Let's begin with the surface our binder covers. It belongs to a TetR family transcriptional regulator from Desulfatibacillum, and it is mostly helical, with aromatic and aliphatic side chains in the middle and charged ones around the edges. The binder is a 63-residue miniprotein that lays two helices against it. Every structure and binding outcome here comes from computer prediction, with nothing measured.

The target sequence is: MTGKEKTELRKTQILQAAAKVFAEKGFQEGTIPDVAKESGVSEASIYEYFSNKENLLFSIPMEAMQRLSEKIDFHLKLIRGGAEKLRAILYLQLLFYIENRDYAAVIMLILKQNRRFLDTEAHQAIRKHLKTVDKVIRDGMECGEFRNDMDPYLIRSTCLGSMEHVVTNWLMLGHPTDEELLKWVDPMLNALVRGVGAGNELNQCPLKHLIVPEDVEA

The starting binder is: MPSPGFLAADYRYLKLLRRFVVERYERVRARGDSPANRAEARRLERVLRILDRRIAEVERAMQ

This is the structural model for those sequences.
């Protein structure tokens, strides 16, 4: 094991312990001594890797998002069609959260509400993931699979926002169960695809008729 | 040296994706015999081989 591999293993130990401590106690009540006890790594060593408790908190999603991004990239190369790519992304994200509940709790319950997280390198990894989803949507619009009269941001927000709401309930309330959560993906996506598919528009939606491509999106 | 949780998530997704690819393969085979359908079926067969190799790799890492 190289010095870099040993360093990376140590960081992973600390981050996993921190995710557990913060998921169980919250950010305010969780302490570096708690993380040291949970990880088996001294407080001094923790401070060698992470400058303070907030930096430790913000670093938790970095590893998770890098791993998830690698898996998404692998799977999207094997998949054709925008809807199928969105399906893969939703399932991969959900399975990651189900198998890594402490990371999910930190990301969804602590970090989403933290404005200082928005300017971090770790949040840039989340933005990169969101750009991948945007690209899937834009490609589907370009090839005619998805309607091209909606803002891609709205499509992404509807898709991921629905998932995030259900994940939050899963974390906070213990329902849906793990099995129910996975079973809901296909019905939810089928409903979204029918609504965002080309030619599947609401007949009484006047906003489409008010928006002209040359003067839209102020 | 991914964590057990990261490996478990990867494994479960690979198995699920394999099931989805099989389902799509069966639908393509049911559509009838056209050049487009034959080409898609061959692509899905290649995807299944890639997934099976990856599943075996993850299974070894989980041991």
């Amino acid at each position: 094991m190289t010095g870099k591999e040993k360093t990376e293993l140590r960081k992973t130990q600390i981050l996993q312990a921190a995710a557990k401590v913060f998921a169980e106690k919250g950010f305010q009540e969780g302490t570096i001594p708690d993380v040291a006890k949970e990880s088996g790594v001294s407080e001094a060593s923790i401070y060698e890797y992470f400058s303070n408790k907030e930096n430790l908190l913000f670093s938790i999603p970095m590893e998770a998002m890098q791993r998830l991004s690698e898996k998404i990239d692998f799977h999207l190369k094997l998949i054709r069609g925008g809807a199928e790519k969105l399906r893969a992304i939703l399932y991969l994200q959900l399975l990651f959260y189900i198998e890594n509940r402490d990371y999910a709790a930190v990301i969804m319950l602590i970090l989403k509400q933290n404005r200082r997280f928005l300017d971090t390198e770790a949040h840039q990894a989340i933005r990169k993931h969101l750009k991948t989803v945007d690209k899937v949507i834009r490609d589907g619009m370009e090839c005619g699979e998805f309607r091209n009269d909606m803002d891609p941001y709205l499509i992404r927000s509807t898709c991921l926002g629905s998932m995030e709401h259900v994940v939050t309930n899963w974390l906070m309330l213990g329902h849906p169960t793990d099995e129910e959560l996975l079973k809901w993906v296909d019905p939810m996506l089928n409903a979204l695809v029918r609504g965002v598919g080309a030619g599947n528009e609401l007949n009484q939606c006047p906003l489409k008729h008010l928006i002209v491509p040359e003067d839209v999106e102020a | 040296m991914p964590s057990p949780g990261f490996l478990a998530a990867d494994y479960r997704y690979l198995k699920l994706l394999r099931r989805f690819v099989v389902e799509r393969y069966e639908r393509v085979r049911a559509r009838g015999d056209s050049p487009a359908n034959r080409a898609e079926a061959r692509r899905l067969e290649r995807v299944l081989r890639i997934l099976d190799r990856r599943i075996a790799e993850v299974e070894r890492a989980m041991q």

Each variant is built on the incumbent, the best design so far, and compared with it.

## Variant 1: position 9

Leucine in place of the binder's Ala9 likely disfavors complex formation, by the prediction. The alanine sits on the first helix, against the target's Leu95 and Glu99. With leucine, the binder cannot be placed reliably, so we have no new contacts to inspect. The branched side chain may need more room than this spot offers.

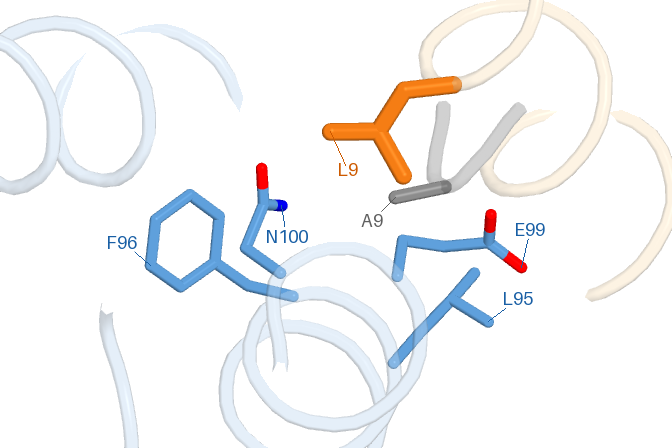
Leucine in place of Ala9 near the target's Leu95, Phe96, Glu99 and Asn100, with the old side chain gray, the new one orange and target residues blue. Only one of the repeated predictions is pictured each time, with dashes for its possible hydrogen bonds; a bond that most other predictions lack is treated as absent in the text.

## Variant 2: position 16

Now put phenylalanine in place of Leu16: predicted binding goes down. Farther along the first helix, the leucine rests on the target's Tyr91. A second aromatic ring could in principle stack there, but the complex becomes uncertain, suggesting that a flexible aliphatic group fits more easily.

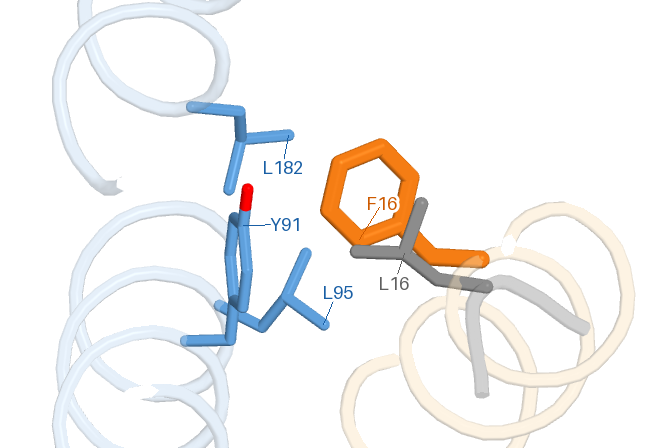
Phenylalanine in place of Leu16, with the target's Tyr91, Leu95 and Leu182.

## Variant 3: positions 6 and 13

Our calculations indicate that tryptophan in place of Phe6, with glutamate in place of Tyr13, disfavors complex formation. Phe6 nestles among the target's Glu63, Arg67, Phe96, Asn100 and Tyr103, while Tyr13 occupies a largely hydrophobic pocket of His75, Ala88, Tyr91, Leu92 and Leu95. No dependable arrangement emerges. Burying a carboxylate is probably costly, though the larger ring could also be responsible.

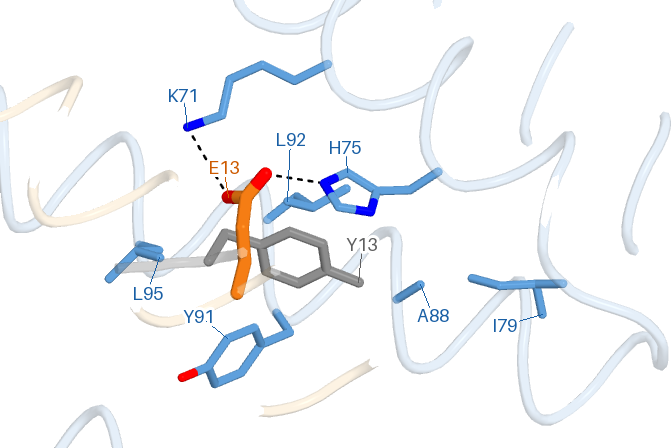
Glutamate in place of Tyr13, among target residues including His75, Tyr91, Leu92 and Leu95.

## Variant 4: position 43

The predicted effect of histidine in place of Arg43 is about neutral. On the second helix, the arginine lies against the target's Arg80, positive beside positive. Histidine keeps that contact and trades the like-charge pairing for a hydrogen bond. That sounds helpful, yet brings no clear gain, so the starting design stays.

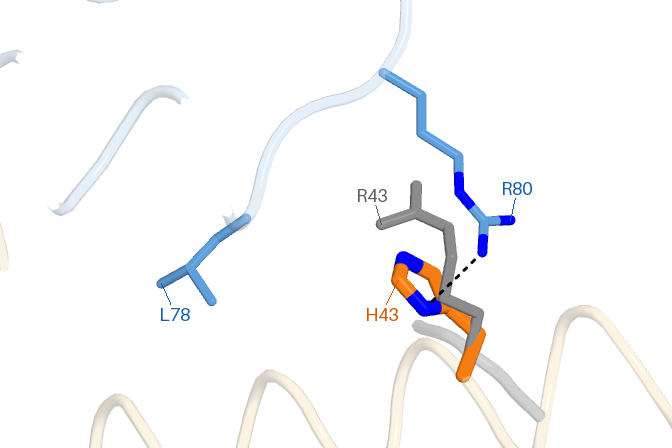
Histidine in place of Arg43, beside the target's Leu78 and Arg80.

## Variant 5: positions 2, 6 and 9

Take isoleucine in place of Pro2, leucine in place of Phe6 and phenylalanine in place of Ala9: this variant seems, in the model, to bind less strongly than the incumbent. Pro2, in the opening loop, touches the target's Arg67. We alter that contact, remove the ring at 6 and enlarge position 9, and the binder's placement turns doubtful. Crowding at 9 would fit the earlier leucine result, but we cannot separate the causes.

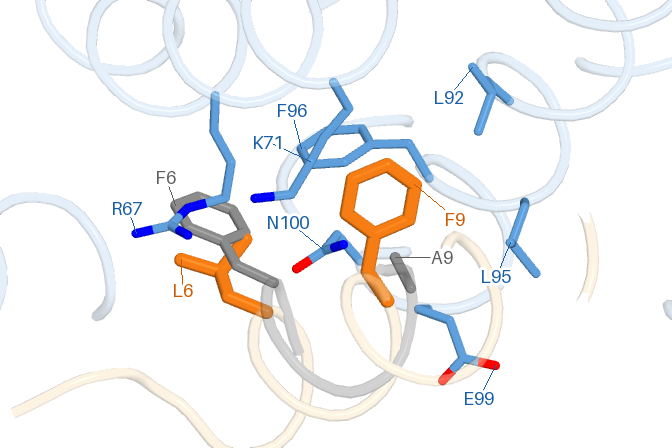
Leucine in place of Phe6 and phenylalanine in place of Ala9, near the target's Arg67, Leu95, Phe96 and Glu99.

## Variant 6: positions 20 and 54

If the binder takes glutamate in place of both Phe20 and Arg54, its complex is expected to form more readily. Phe20 leans on the target's Arg87 and Tyr91; Glu20 instead forms a salt bridge with Arg87 and touches Leu207. On the second helix, Glu54 keeps the contact with the target's Phe74 without placing a positive charge beside its Lys71. The binder's Arg43 also loses its close approach to the target's Arg80. Better charge matching plausibly explains the gain, and both glutamates go forward in the new incumbent.

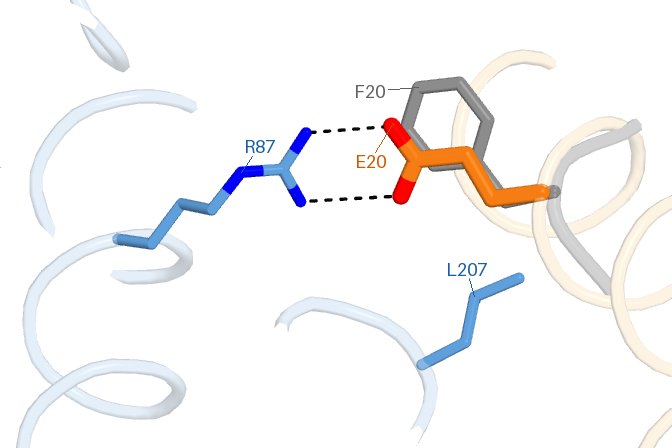
Glutamate in place of Phe20, with the target's Arg87 and Leu207 and the old binder laid onto the new pose.

## Variant 7: positions 17, 24 and 54

Valine in place of Leu17, isoleucine in place of Arg24 and tryptophan in place of Glu54 together strongly disfavor complex formation in the prediction. In the incumbent, Leu17 grazes the target's His75 and Leu210, Arg24 meets Leu207, and Glu54 meets Phe74. The variant has no trustworthy binding geometry. Two beta-branched residues may strain the first helix, or losing the acid may hurt.

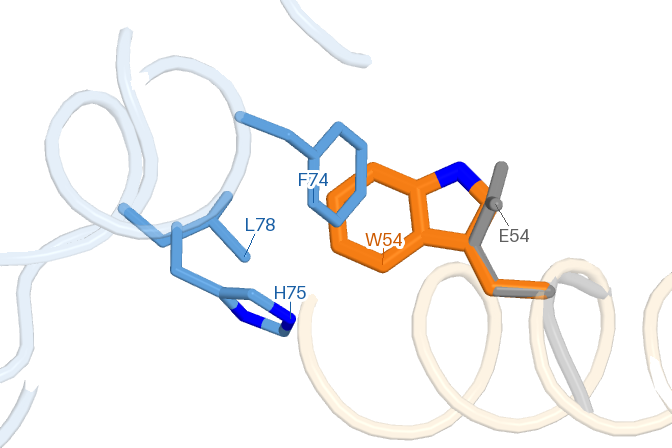
Tryptophan in place of Glu54, laid onto the earlier pose near the target's Phe74, His75 and Leu78.

## Variant 8: position 13

Next, phenylalanine in place of Tyr13: predicted binding falls far below the incumbent's. Only a hydroxyl is removed, yet the model no longer settles on a complex. Tyrosine's contacts in the target pocket around Tyr91 and Leu92 include no identified hydrogen bond, so they don't explain the drop.

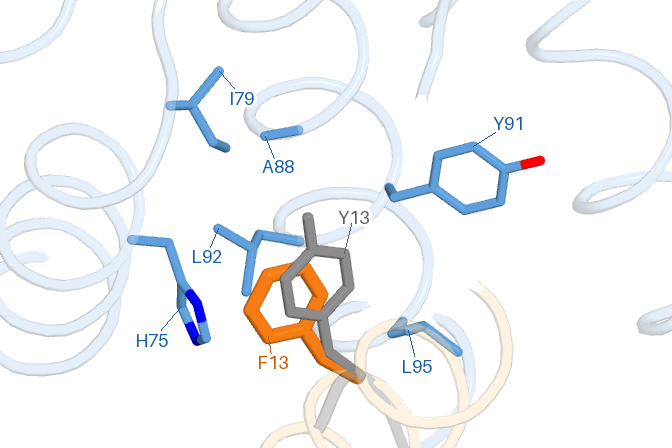
Phenylalanine in place of Tyr13, laid onto the earlier pose among the target's His75, Ala88, Tyr91, Leu92 and Leu95.

## Variant 9: positions 13, 46 and 56

Our calculations indicate that phenylalanine in place of Tyr13, now with glutamate in place of both Arg46 and Ala56, favors complex formation. Phe13 touches the same pocket residues as tyrosine. Positions 46 and 56, on the second helix, make no lasting target contact before or after. The binder shifts, however, and its Glu40 regains a salt bridge to the target's Arg80, while Arg43 returns to that same arginine despite their like charges.

Compared with the previous variant, the added glutamates make the difference, perhaps through overall charge or the binder's own fold. All three substitutions enter the incumbent.

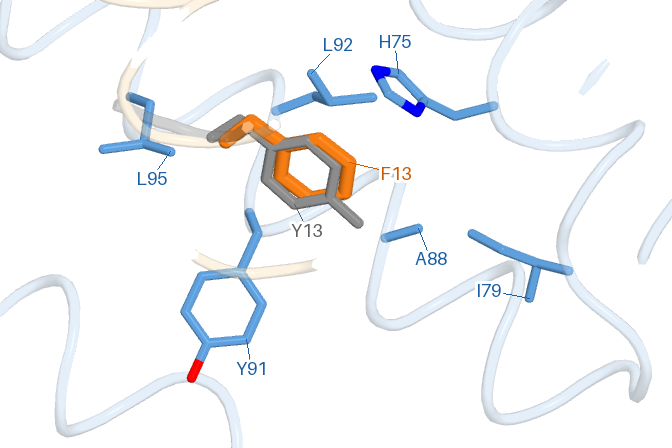
Phenylalanine in place of Tyr13, surrounded by the target's His75, Ile79, Ala88, Tyr91, Leu92 and Leu95.

## Variant 10: positions 5, 14 and 16

The computed effect of serine in place of Gly5, tryptophan in place of Leu14 and lysine in place of Leu16 is a large reduction in binding. Gly5 makes a backbone hydrogen bond to the target's Asn100, and the leucines cover its His75 and Tyr91. The resulting complex is too uncertain to read. Added bulk or a charge on a hydrophobic contact could each be at fault.

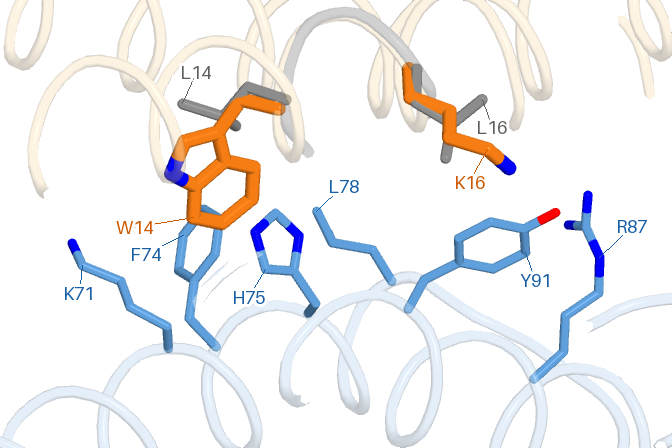
Tryptophan in place of Leu14 and lysine in place of Leu16, laid onto the earlier pose near the target's Phe74, His75, Arg87 and Tyr91.

## Variant 11: position 50

With phenylalanine in place of Ile50, the variant appears in the model to bind far less strongly. From the second helix, isoleucine fits against the target's Phe74 and Leu78. Phenylalanine is also hydrophobic, but yields no convincing placement, so shape probably matters here.

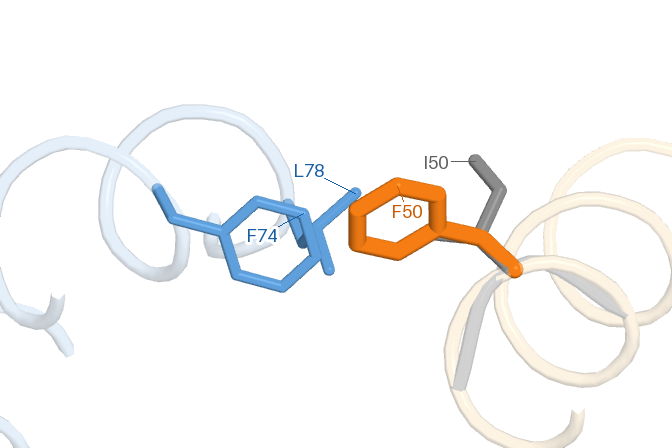
Phenylalanine in place of Ile50, laid onto the earlier pose beside the target's Phe74 and Leu78.

## Variant 12: positions 43 and 54

If we put glutamine in place of Arg43 and aspartate in place of Glu54, the complex is predicted to form much less readily. Glutamine would remove the like charge near the target's Arg80, while aspartate shortens the side chain touching its Phe74. The binder's position becomes unclear. Since histidine was tolerated at 43, the shorter acid is a suspect, though it is not tested alone.

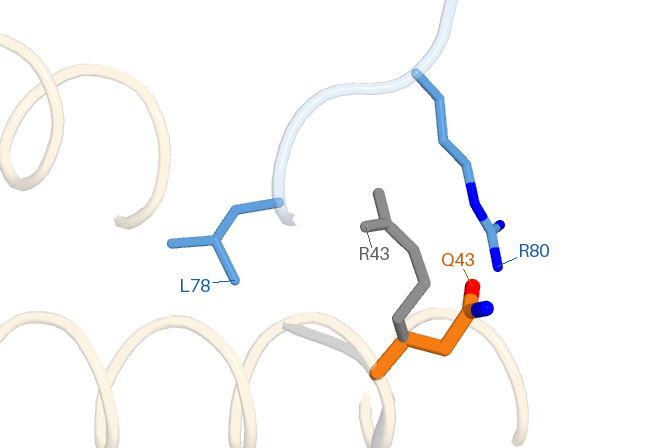
Glutamine in place of Arg43, laid onto the earlier pose near the target's Leu78 and Arg80.

## Variant 13: position 47

Isoleucine in place of Val47 likely disfavors complex formation, and by a wide computed margin. This second-helix valine only brushes the target's Leu78. One extra carbon might have filled out the contact, but leaves no reliable complex. So light a contact doesn't explain so large a loss.

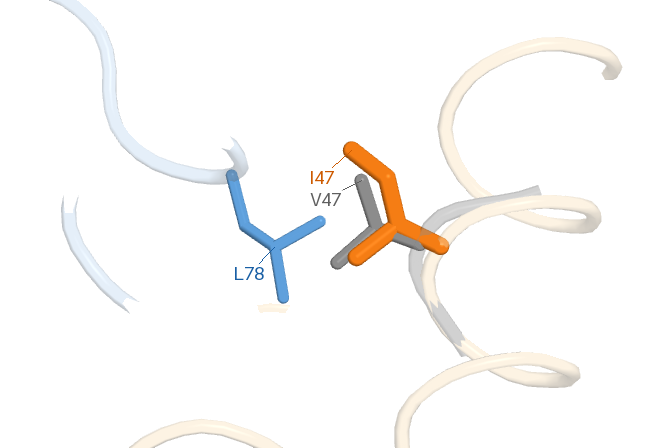
Isoleucine in place of Val47, next to the target's Leu78.

## Variant 14: position 6

Here is isoleucine in place of Phe6: predicted binding drops steeply. The ring spans the target's Glu63, Ala64, Arg67, Phe96, Asn100 and Tyr103, and without it the model cannot seat the binder with any certainty. A short, branched side chain probably cannot cover that surface as a flat ring does.

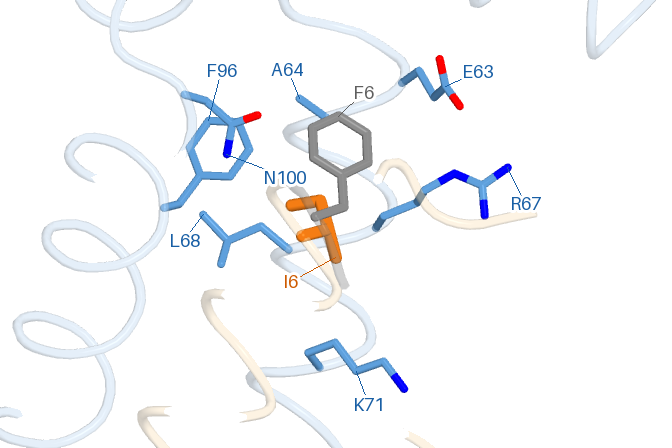
Isoleucine in place of Phe6, among target residues including Glu63, Arg67, Phe96 and Asn100.

## Variant 15: positions 8 and 54

Our calculations indicate that phenylalanine in place of Ala8, with aspartate in place of Glu54, heavily disfavors complex formation. Ala8 lies against the target's Glu99, which may leave little room for a ring. Again the arrangement is unresolved. Both variants carrying Asp54 fare badly, consistent with a need for glutamate's reach toward the target's Phe74, but each has another substitution.

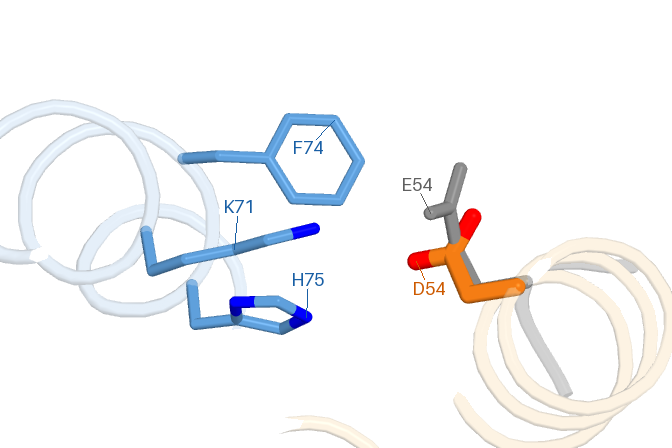
Aspartate in place of Glu54, near the target's Lys71, Phe74 and His75.

## Variant 16: positions 10, 12 and 43

The effect of glutamate in place of Asp10, histidine in place of Arg12 and aspartate in place of Arg43 is a sharp reduction in predicted binding. On the first helix, Asp10 pairs with the target's Arg67 and touches Lys71, while Arg12 pairs with Glu99 and rests on Leu95. No credible complex remains. Disturbing these salt bridges may outweigh anything an acid gains near the target's Arg80.

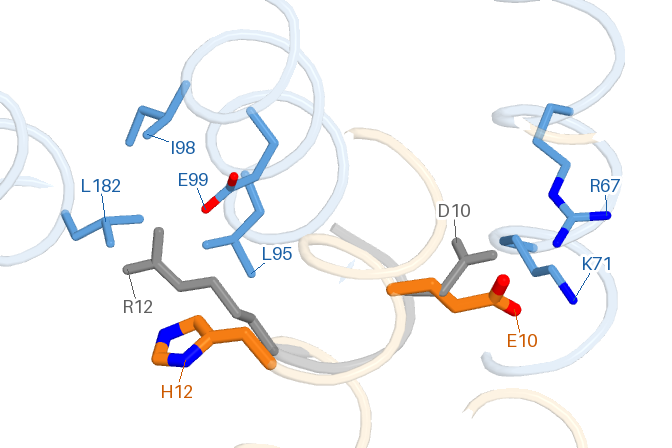
Histidine in place of Arg12 and glutamate in place of Asp10, laid onto the earlier pose near the target's Arg67, Lys71, Leu95 and Glu99.

## Variant 17: positions 13 and 20

With asparagine in place of Phe13 and aspartate in place of Glu20, the modelled variant seems to bind much more weakly, and its placement is unreliable. A small amide would probably leave the target's hydrophobic pocket underfilled, and the shorter acid may struggle to reach its Arg87. Either could account for the loss.

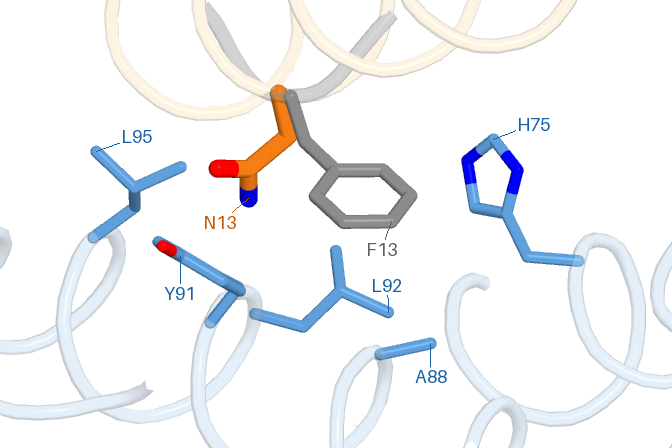
Asparagine in place of Phe13, laid onto the earlier pose among the target's His75, Ala88, Tyr91, Leu92 and Leu95.

## Variant 18: position 17

If the binder takes histidine in place of Leu17, its complex is expected to form more readily. Leucine only skims the target's His75. Histidine hydrogen bonds to it and fits against His75, Leu78 and Ile79, so a ring with polar nitrogens seems to suit this mixed surface. Elsewhere, the binder's Leu51 gains contact with the target's Phe74, and Glu54 forms a salt bridge with Lys71. We keep the histidine.

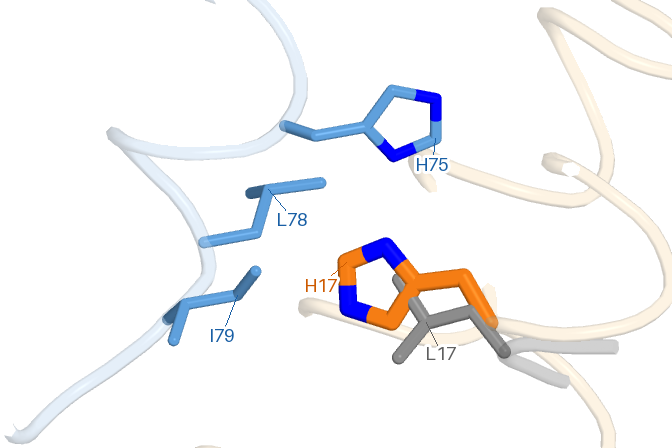
Histidine in place of Leu17, with the target's His75, Leu78 and Ile79.

## What this target wants

That variant is the best overall, predicted to bind far better than the start, with a confidently modelled interface. It carries Phe13, His17, Glu20, Glu46, Glu54 and Glu56.

Its sequence is: MPSPGFLAADYRFLKLHRREVVERYERVRARGDSPANRAEARRLEEVLRILDREIEEVERAMQ

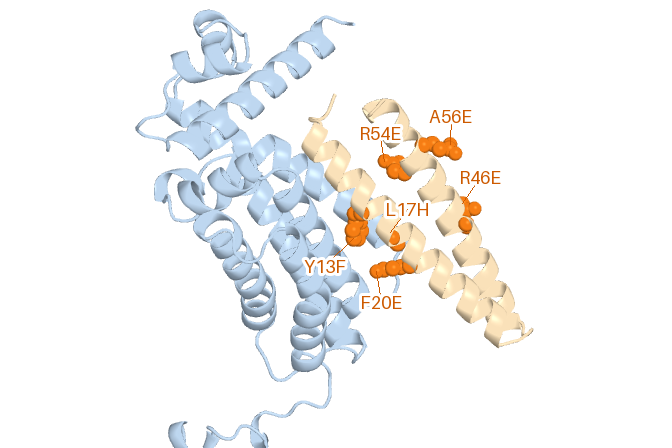
The whole final complex, with the target pale blue, the binder pale orange and side chains that differ from the start as orange spheres.

The predictions favor a first helix anchored by aromatic rings: phenylalanine at 6, by the target's Phe96, and a ring at 13, in the pocket around its Tyr91 and Leu92. Phenylalanine at 13 succeeds only alongside the glutamates at 46 and 56. The binder's position 9 appears to need a small residue, 16 suits leucine, and 17 suits histidine, which both packs and hydrogen bonds. On the second helix, Val47, Ile50 and Leu51 cover the target's patch of Phe74 and Leu78.

Around this core, the predictions favor complementary charges: binder acids at 10, 20, 40 and 54 facing the target's Arg67, Arg87, Arg80 and Lys71, and the binder's Arg12 facing Glu99. They argue against enlarging positions 9, 16, 47 or 50 and against giving up the ring at 6. Polar residues at 13 and shorter acids at 20 or 54 also look best avoided, though that evidence comes only from combined substitutions.